# Pairing a Minibinder with a Pectate Lyase Superfamily Protein

The starting design is a 74-residue minibinder that lays two strands against its target, a pectate lyase superfamily domain-containing protein from rosids. The target sequence may represent just one domain.

Target: MPGNTQTRIVNSYMDYTGIVAEDPVQLHISSSFFLGDAFIVLKSINGVAKGVYIVDNLFSGKNNGVEIVKLDQSNGAFKQIDKVFVDRNTVQGMNTRATIARASMQGNGTWTVDFSSILLFPNLIKHVQYSFSASGSSFPNHALRNVSENRVVIESDVAVPATVFVTVDQGVTS

Starting design: MIKIKIIPKNPDAFFRMQTFKGGKEFFIEYNAKDDKISIKVKSDNPKFISRSKYDKETQTLYIEIYDPDEEEEE

Co-folded model of the target and the binder:
Amino acid sequence: MPGNTQTRIVNSYMDYTGIVAEDPVQLHISSSFFLGDAFIVLKSINGVAKGVYIVDNLFSGKNNGVEIVKLDQSNGAFKQIDKVFVDRNTVQGMNTRATIARASMQGNGTWTVDFSSILLFPNLIKHVQYSFSASGSSFPNHALRNVSENRVVIESDVAVPATVFVTVDQGVTS
Amino acid sequence: MIKIKIIPKNPDAFFRMQTFKGGKEFFIEYNAKDDKISIKVKSDNPKFISRSKYDKETQTLYIEIYDPDEEEEE
């Protein structure tokens, strides 16, 4: 009977309002407009967030620092987090939150990329991809050294100028 | 069962949501100016049940929609 629990909110308009979804399971919010600082809160009652898709929406606000999606763990932490995707939302005048984030960084020998201002969950990076772009005639070794607290550390064996491109993901189940 | 809490923040607040649960379409509207809350259901299944509760202290509308043929556990 899992199909009867699916909730889809599509092609909708929210203006100066907000949605709080408690223990969301199989919740899809897509193709919708969130205007006037309208927002979404995922609230833990029993610690569950499974199959949450907040994708392809427009969020437009008034530059008041309102996050498009946030967690409410005041009644308990989320303990069962699986397949939560917050991605491909267009954000104007609000603070972006996502479960997939991308950044690049120029550096020399060590690159520490901090995603804490973007990622929805405080410590749930499940997958990291990166590329390493350096010029010159040598082929330096490089490696992903650490992933913790929404930070990614990449090192090379020799100090070389390079740009790293990093993608992090909190939603995949691999 | 999924509970959705909708919180009006502003006297100009409104929403119009097209939502689907269990293959049933629900059209939910609210406009703060008129202080009216209406729930309109467009469904061929007459057994669906909706519960709504309005908390005056927090100005929060709780909307709970379920099929009575599903068992609900706390």

Along the binder's first strand and the following loop, K5, I7 and K9 form backbone hydrogen bonds with target V20, G18 and Y16. On its second strand, F14, R16, Q18 and F20 pair likewise with target D15, Y13, V10 and R8. Every structure here is modelled, and each verdict on binding is computed from the modelled interface, not measured.

All mutations are in the binder, and each step builds on the best design so far.

## The first strand and the loops

Step 1. What does M1->H + I2->W + A13->H do?

Prediction: The variant is strongly disfavored by the calculation. Originally, M1 has no lasting target contact, I2 grazes target T7 and V25, and A13 rests on target Y16. With three rings introduced, the binder has no reliable placement, and no single mutation can be blamed.

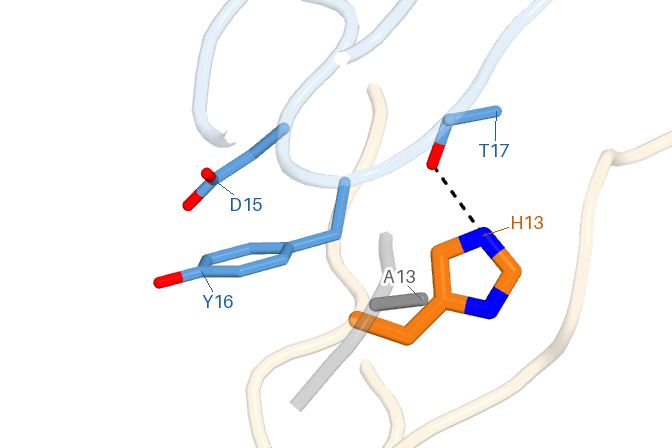
A13->H near target D15, Y16 and T17, with the old side chain gray, the new one orange and target residues blue. Dashes in these pictures mark polar contacts in a single prediction; some don't hold up in repeat predictions, and the text doesn't count them.

Step 2. How does I2->V + I6->V + A13->L fare?

Prediction: It is predicted to bind much worse. The valines shorten side chains that only brush the target, I6 at target G18, while leucine adds bulk beside target Y16. Crowding there is possible, but the model finds no dependable arrangement in which to check it.

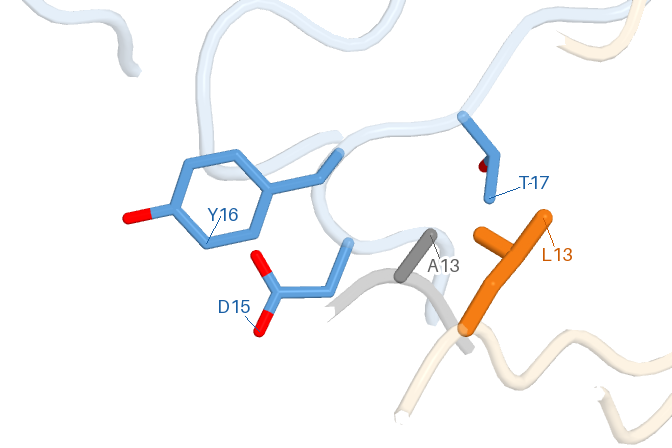
A13->L near target D15, Y16 and T17, with the variant laid onto the earlier pose.

Step 3. What follows from G22->E, in the loop after the second strand?

Prediction: It comes out behind in the prediction. The glycine skims target G3, N4 and Q6. Glutamate adds charge and restricts the backbone, but the resulting placement is too uncertain to show whether either matters.

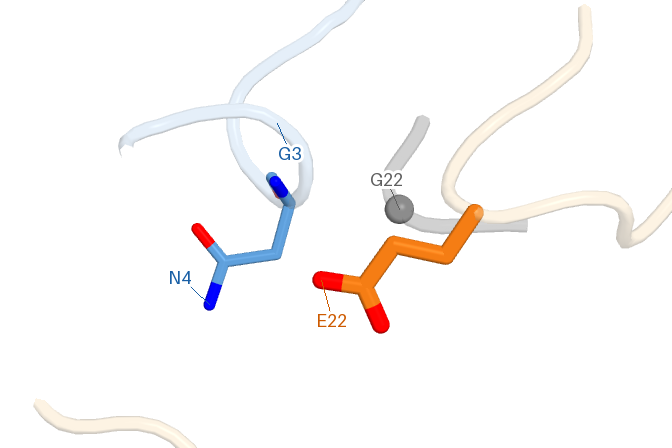
G22->E beside target G3 and N4.

## The second strand and its neighbors

Step 4. What is the effect of F14->L?

Prediction: The calculation disfavors it heavily. F14 lies against target D15 and shares a backbone hydrogen bond with it. Leucine could in principle keep that bond, yet the complex loses its well-defined geometry, so the contacts leave the cause open.

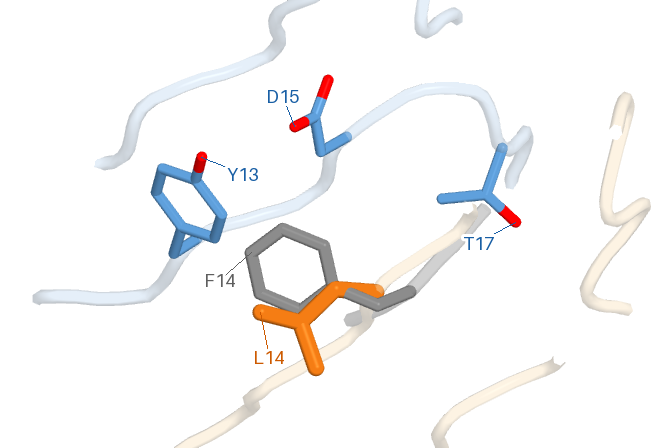
F14->L among target Y13, D15 and T17.

Step 5. Where does K9->L + Q18->S + E70->R land?

Prediction: It lands far behind in the prediction. Before the change, K9 leans on target F39, Q18 on target V10 and E70 on target N4. Removing a charge, shortening a side chain and reversing another charge together leave no trustworthy model of the complex, and their effects cannot be separated.

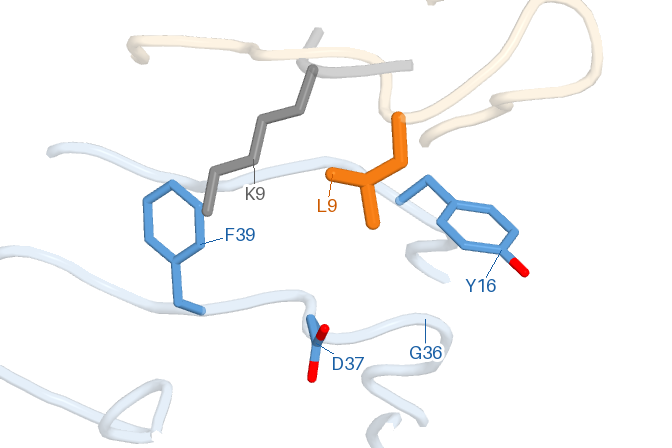
K9->L near target Y16, G36, D37 and F39, with the variant laid onto the earlier pose.

Step 6. How does A13->F + R16->Y + G22->R compare?

Prediction: Much weaker binding is predicted. Aromatic rings replace the small alanine on target Y16 and the arginine paired with target Y13, and a long, charged side chain replaces the loop glycine. The binder's position becomes uncertain, and any of the three could be responsible.

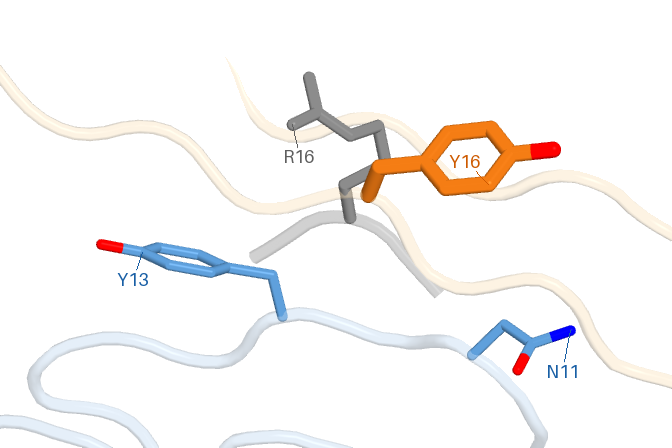
R16->Y beside target N11 and Y13.

Step 7. What happens with T19->I?

Prediction: It is strongly favored by the calculation and becomes the best design so far. T19 hydrogen-bonds to the backbone of target R8 and sits against target I9. Isoleucine gives up the bond but keeps the I9 contact, while binder K3 gains a salt bridge with target E22 and binder K21 a hydrogen bond to target T7. A nonpolar, strand-friendly side chain may suit this spot and help the neighboring residues settle.

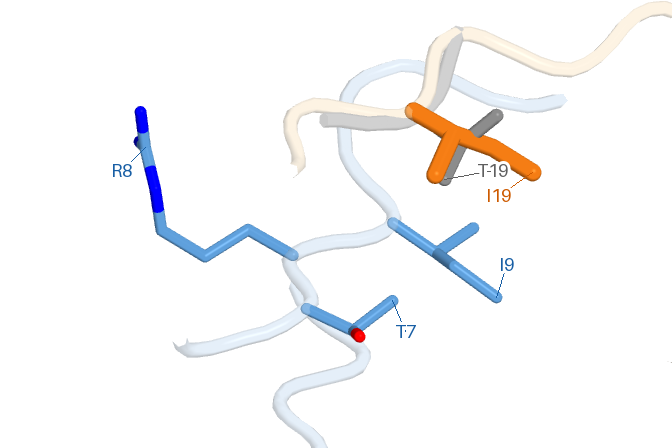
T19->I alongside target T7, R8 and I9.

Step 8. With I19 in place, what does K21->F do?

Prediction: It is predicted to bind worse, so K21 stays. The lysine hydrogen-bonds to target T7 and the backbone of target T5, whereas phenylalanine merely rests on T5. This polar patch seems to prefer a hydrogen-bond donor to a nonpolar ring.

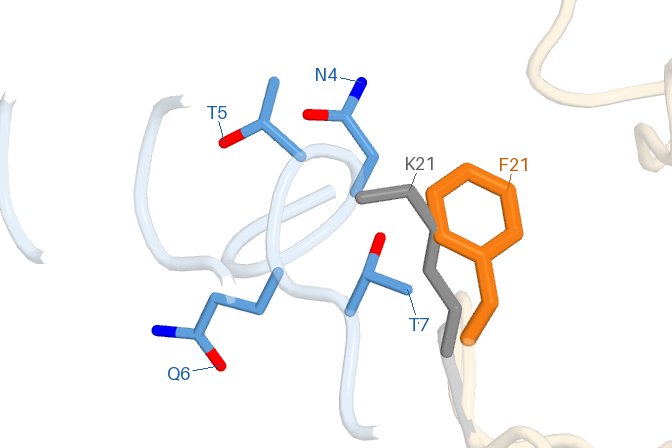
K21->F near target N4, T5, Q6 and T7.

## The first strand and outlying loops

Step 9. What comes of I6->L?

Prediction: The calculation rates it about the same, and I6 is retained. Isoleucine brushes target T17 and G18, and leucine brushes just T17, so a similar side chain probably changes little. Binder K21 also loses its bond to the backbone of target T5, at no evident cost.

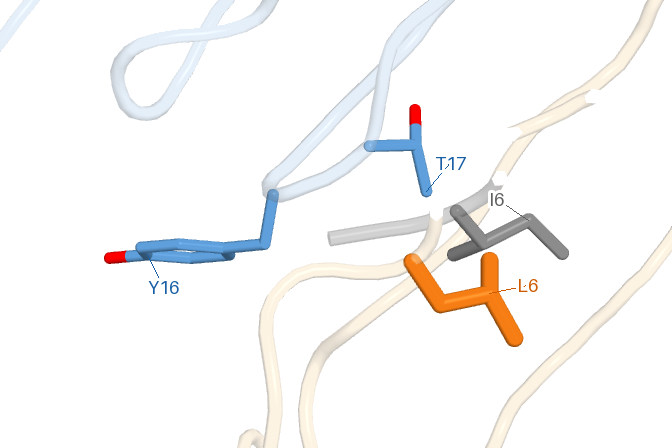
I6->L near target Y16 and T17, with the old binder laid onto the new pose.

Step 10. How does P8->L + G22->E + P46->E fare?

Prediction: It comes out ahead in the prediction, and all three mutations are carried forward. Binder E22 now lies on target T5, where the glycine had no stable contact. L8, like the proline, only grazes target Y16 and T17, and position 46 remains without a lasting contact.

Elsewhere, binder I6 settles onto target T17 and I19, and binder K5 takes over from K3 in the salt bridge with target E22. Binder I19 loses its packing on target I9. Removing a proline may let the first strand lie better, but no mutation is isolated here. G22->E alone was disfavored in step 3, so it may depend on its surroundings or simply be carried by the others.

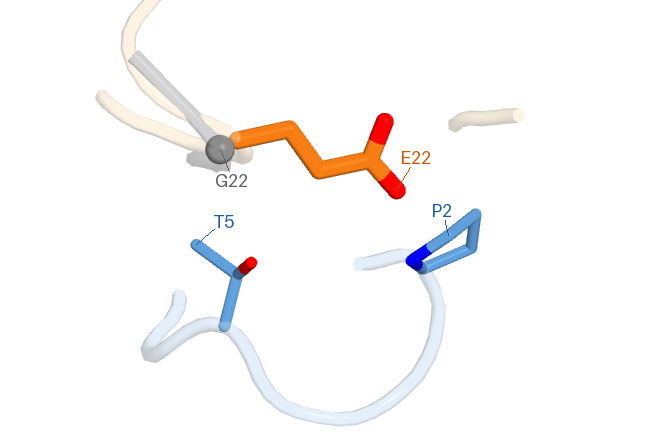
G22->E beside target P2 and T5.

## The second strand and the loop leading into it

Step 11. What does R16->L do to the design?

Prediction: It is predicted to bind far worse. R16 pairs its backbone with target Y13, whereas L16 makes no sustained contact. Binder K9 also loses its backbone bond to target Y16, binder K5 its packing on target V20, and binder M17 its packing on target S12. Leucine has the same backbone groups as arginine, so these losses suggest a wider shift in how the binder sits.

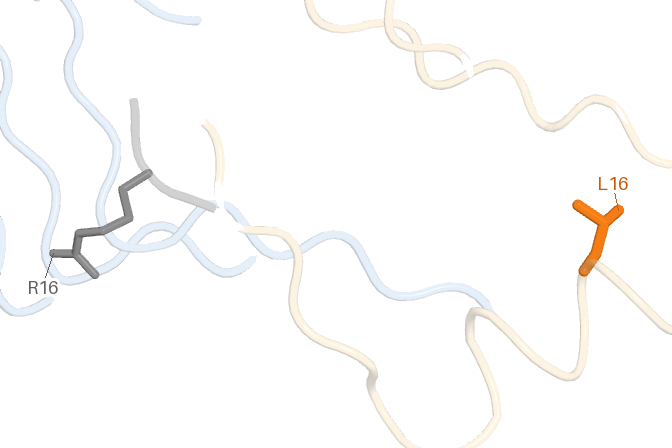
R16->L, with the old binder laid onto the new pose and no target residue near enough to draw.

Step 12. What is the result of F14->P?

Prediction: Predicted binding is essentially unchanged, and F14 stays. Proline, which lacks a backbone NH, gives up the bond to target D15 and the packing on target Y13. Binder I6, K9 and D12 lose contacts too. In possible compensation, binder N10 pairs with target Y16, A13 rests on target D15, and Q18 bonds to target N11. The aromatic ring thus looks dispensable here, although leucine fared badly in the starting design.

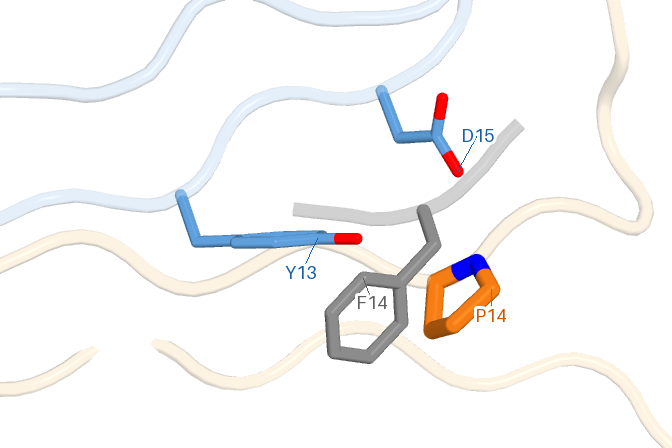
F14->P next to target Y13 and D15.

Step 13. How does L8->I + N10->F + A13->L compare?

Prediction: It falls well behind in the prediction. F10 and L13 both still lie on target Y16, and I8 skims target T17 but no longer Y16. Binder I6 loses its packing on target I19, and binder K21 its packing on target T7. Extra bulk around Y16 may displace the strands, though the three mutations are not tested separately.

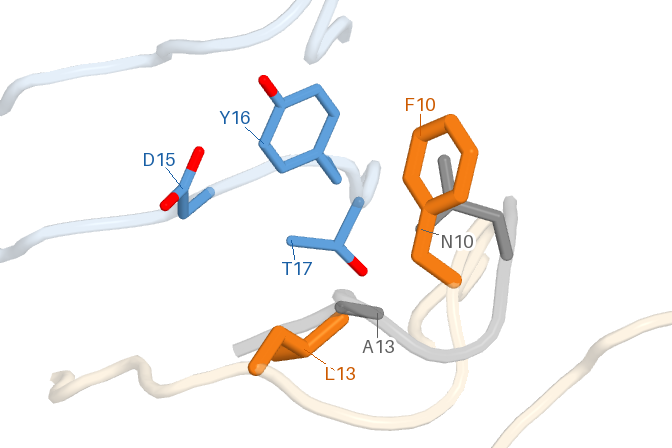
A13->L and N10->F around target D15, Y16 and T17.

Step 14. What follows from M17->I?

Prediction: The calculation is strongly against it. Methionine reaches target I9, S12 and M14, while isoleucine reaches only M14. On the first strand, binder I6 also comes away from target T17 and I19, and binder I7 from target G18. A long, flexible side chain appears to fill this site in a way that a shorter, branched one cannot.

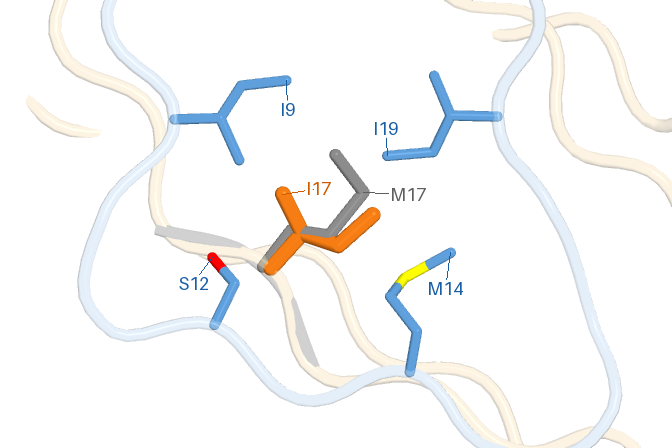
M17->I among target I9, S12, M14 and I19.

Step 15. What happens with Q18->Y?

Prediction: It comes out level in the prediction and is not adopted. Tyrosine keeps the backbone bonds to target V10 and S12. It loses the packing on V10, and binder K21 loses its packing on target T7, but neither seems to matter much.

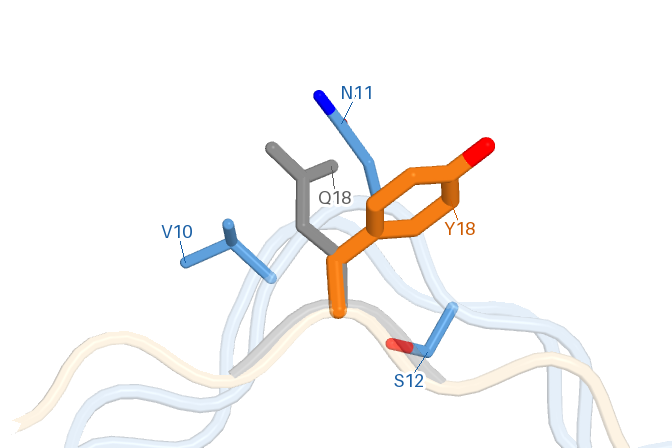
Q18->Y beside target V10, N11 and S12.

Step 16. What is the effect of F20->Y?

Prediction: The calculation shows no real preference, so F20 remains. Both residues pair with the backbone of target R8 and lie across target R8 and V10. The ring presumably provides the packing, and the added hydroxyl finds no partner on the target.

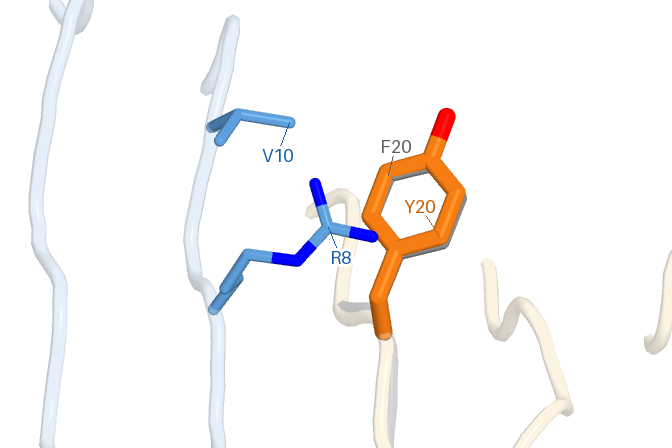
F20->Y against target R8 and V10.

Step 17. How does Q18->K fare?

Prediction: It is predicted to bind about as well, and Q18 is kept. Lysine preserves the backbone bonds to target V10 and S12 and the packing on V10. Together with step 15, this suggests that the position contributes mainly through its backbone.

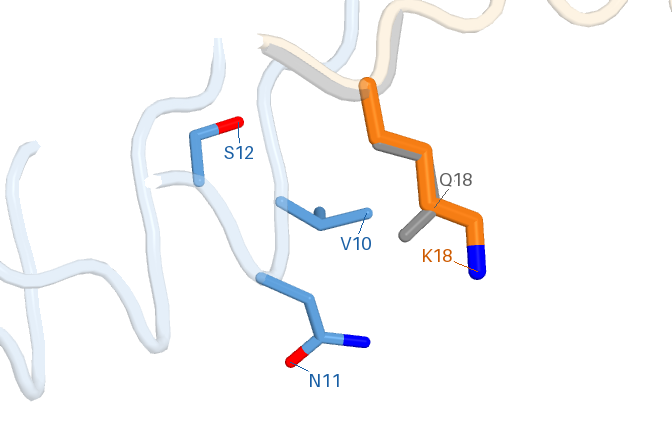
Q18->K beside target V10, N11 and S12.

## The whole interface

The best design overall comes from step 10 and carries P8->L + T19->I + G22->E + P46->E. It is predicted to bind far better than the start, with a confidently modelled interface.

Final design: MIKIKIILKNPDAFFRMQIFKEGKEFFIEYNAKDDKISIKVKSDNEKFISRSKYDKETQTLYIEIYDPDEEEEE

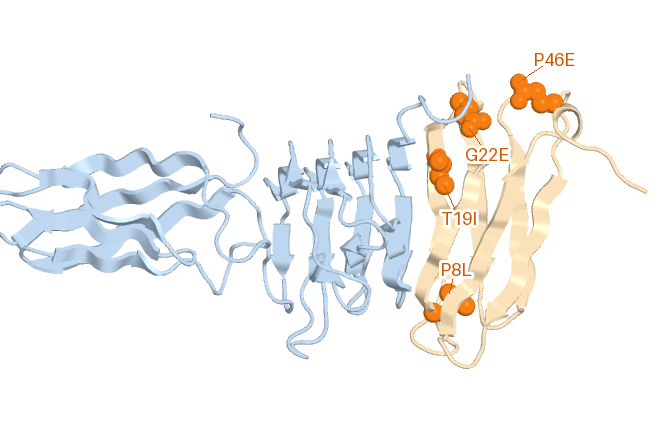
The final complex, with the target pale blue, the binder pale orange and side chains that differ from the start as orange spheres.

## What this target wants from a binder

The predictions favor two binder strands that pair their backbones with the target between R8 and V20. Nonpolar side chains support that pairing: binder I6 on target T17 and I19, I7 on target V20 and F39, and the flexible M17 across target I9, S12 and M14. Isoleucine in place of threonine at binder position 19 gives the largest predicted gain, although its own packing does not persist in the final model.

At the polar margins, the preferred design has binder K21 hydrogen-bonding to target T7 and binder K5 forming a salt bridge with target E22. It also keeps arginine at binder position 16. Binder position 18 tolerates glutamine, tyrosine or lysine, and position 20 accepts phenylalanine or tyrosine. Binder L8, E22 and E46 are favored only as a set.

The calculations argue against leucine at binder position 16, isoleucine at 17 and phenylalanine at 21, and against leucine at 14 in the starting design. Every variant that enlarges binder A13 beside target Y16 is also strongly disfavored. Each of those carries other mutations, so keeping that residue small is a reasonable precaution, though an unproven one.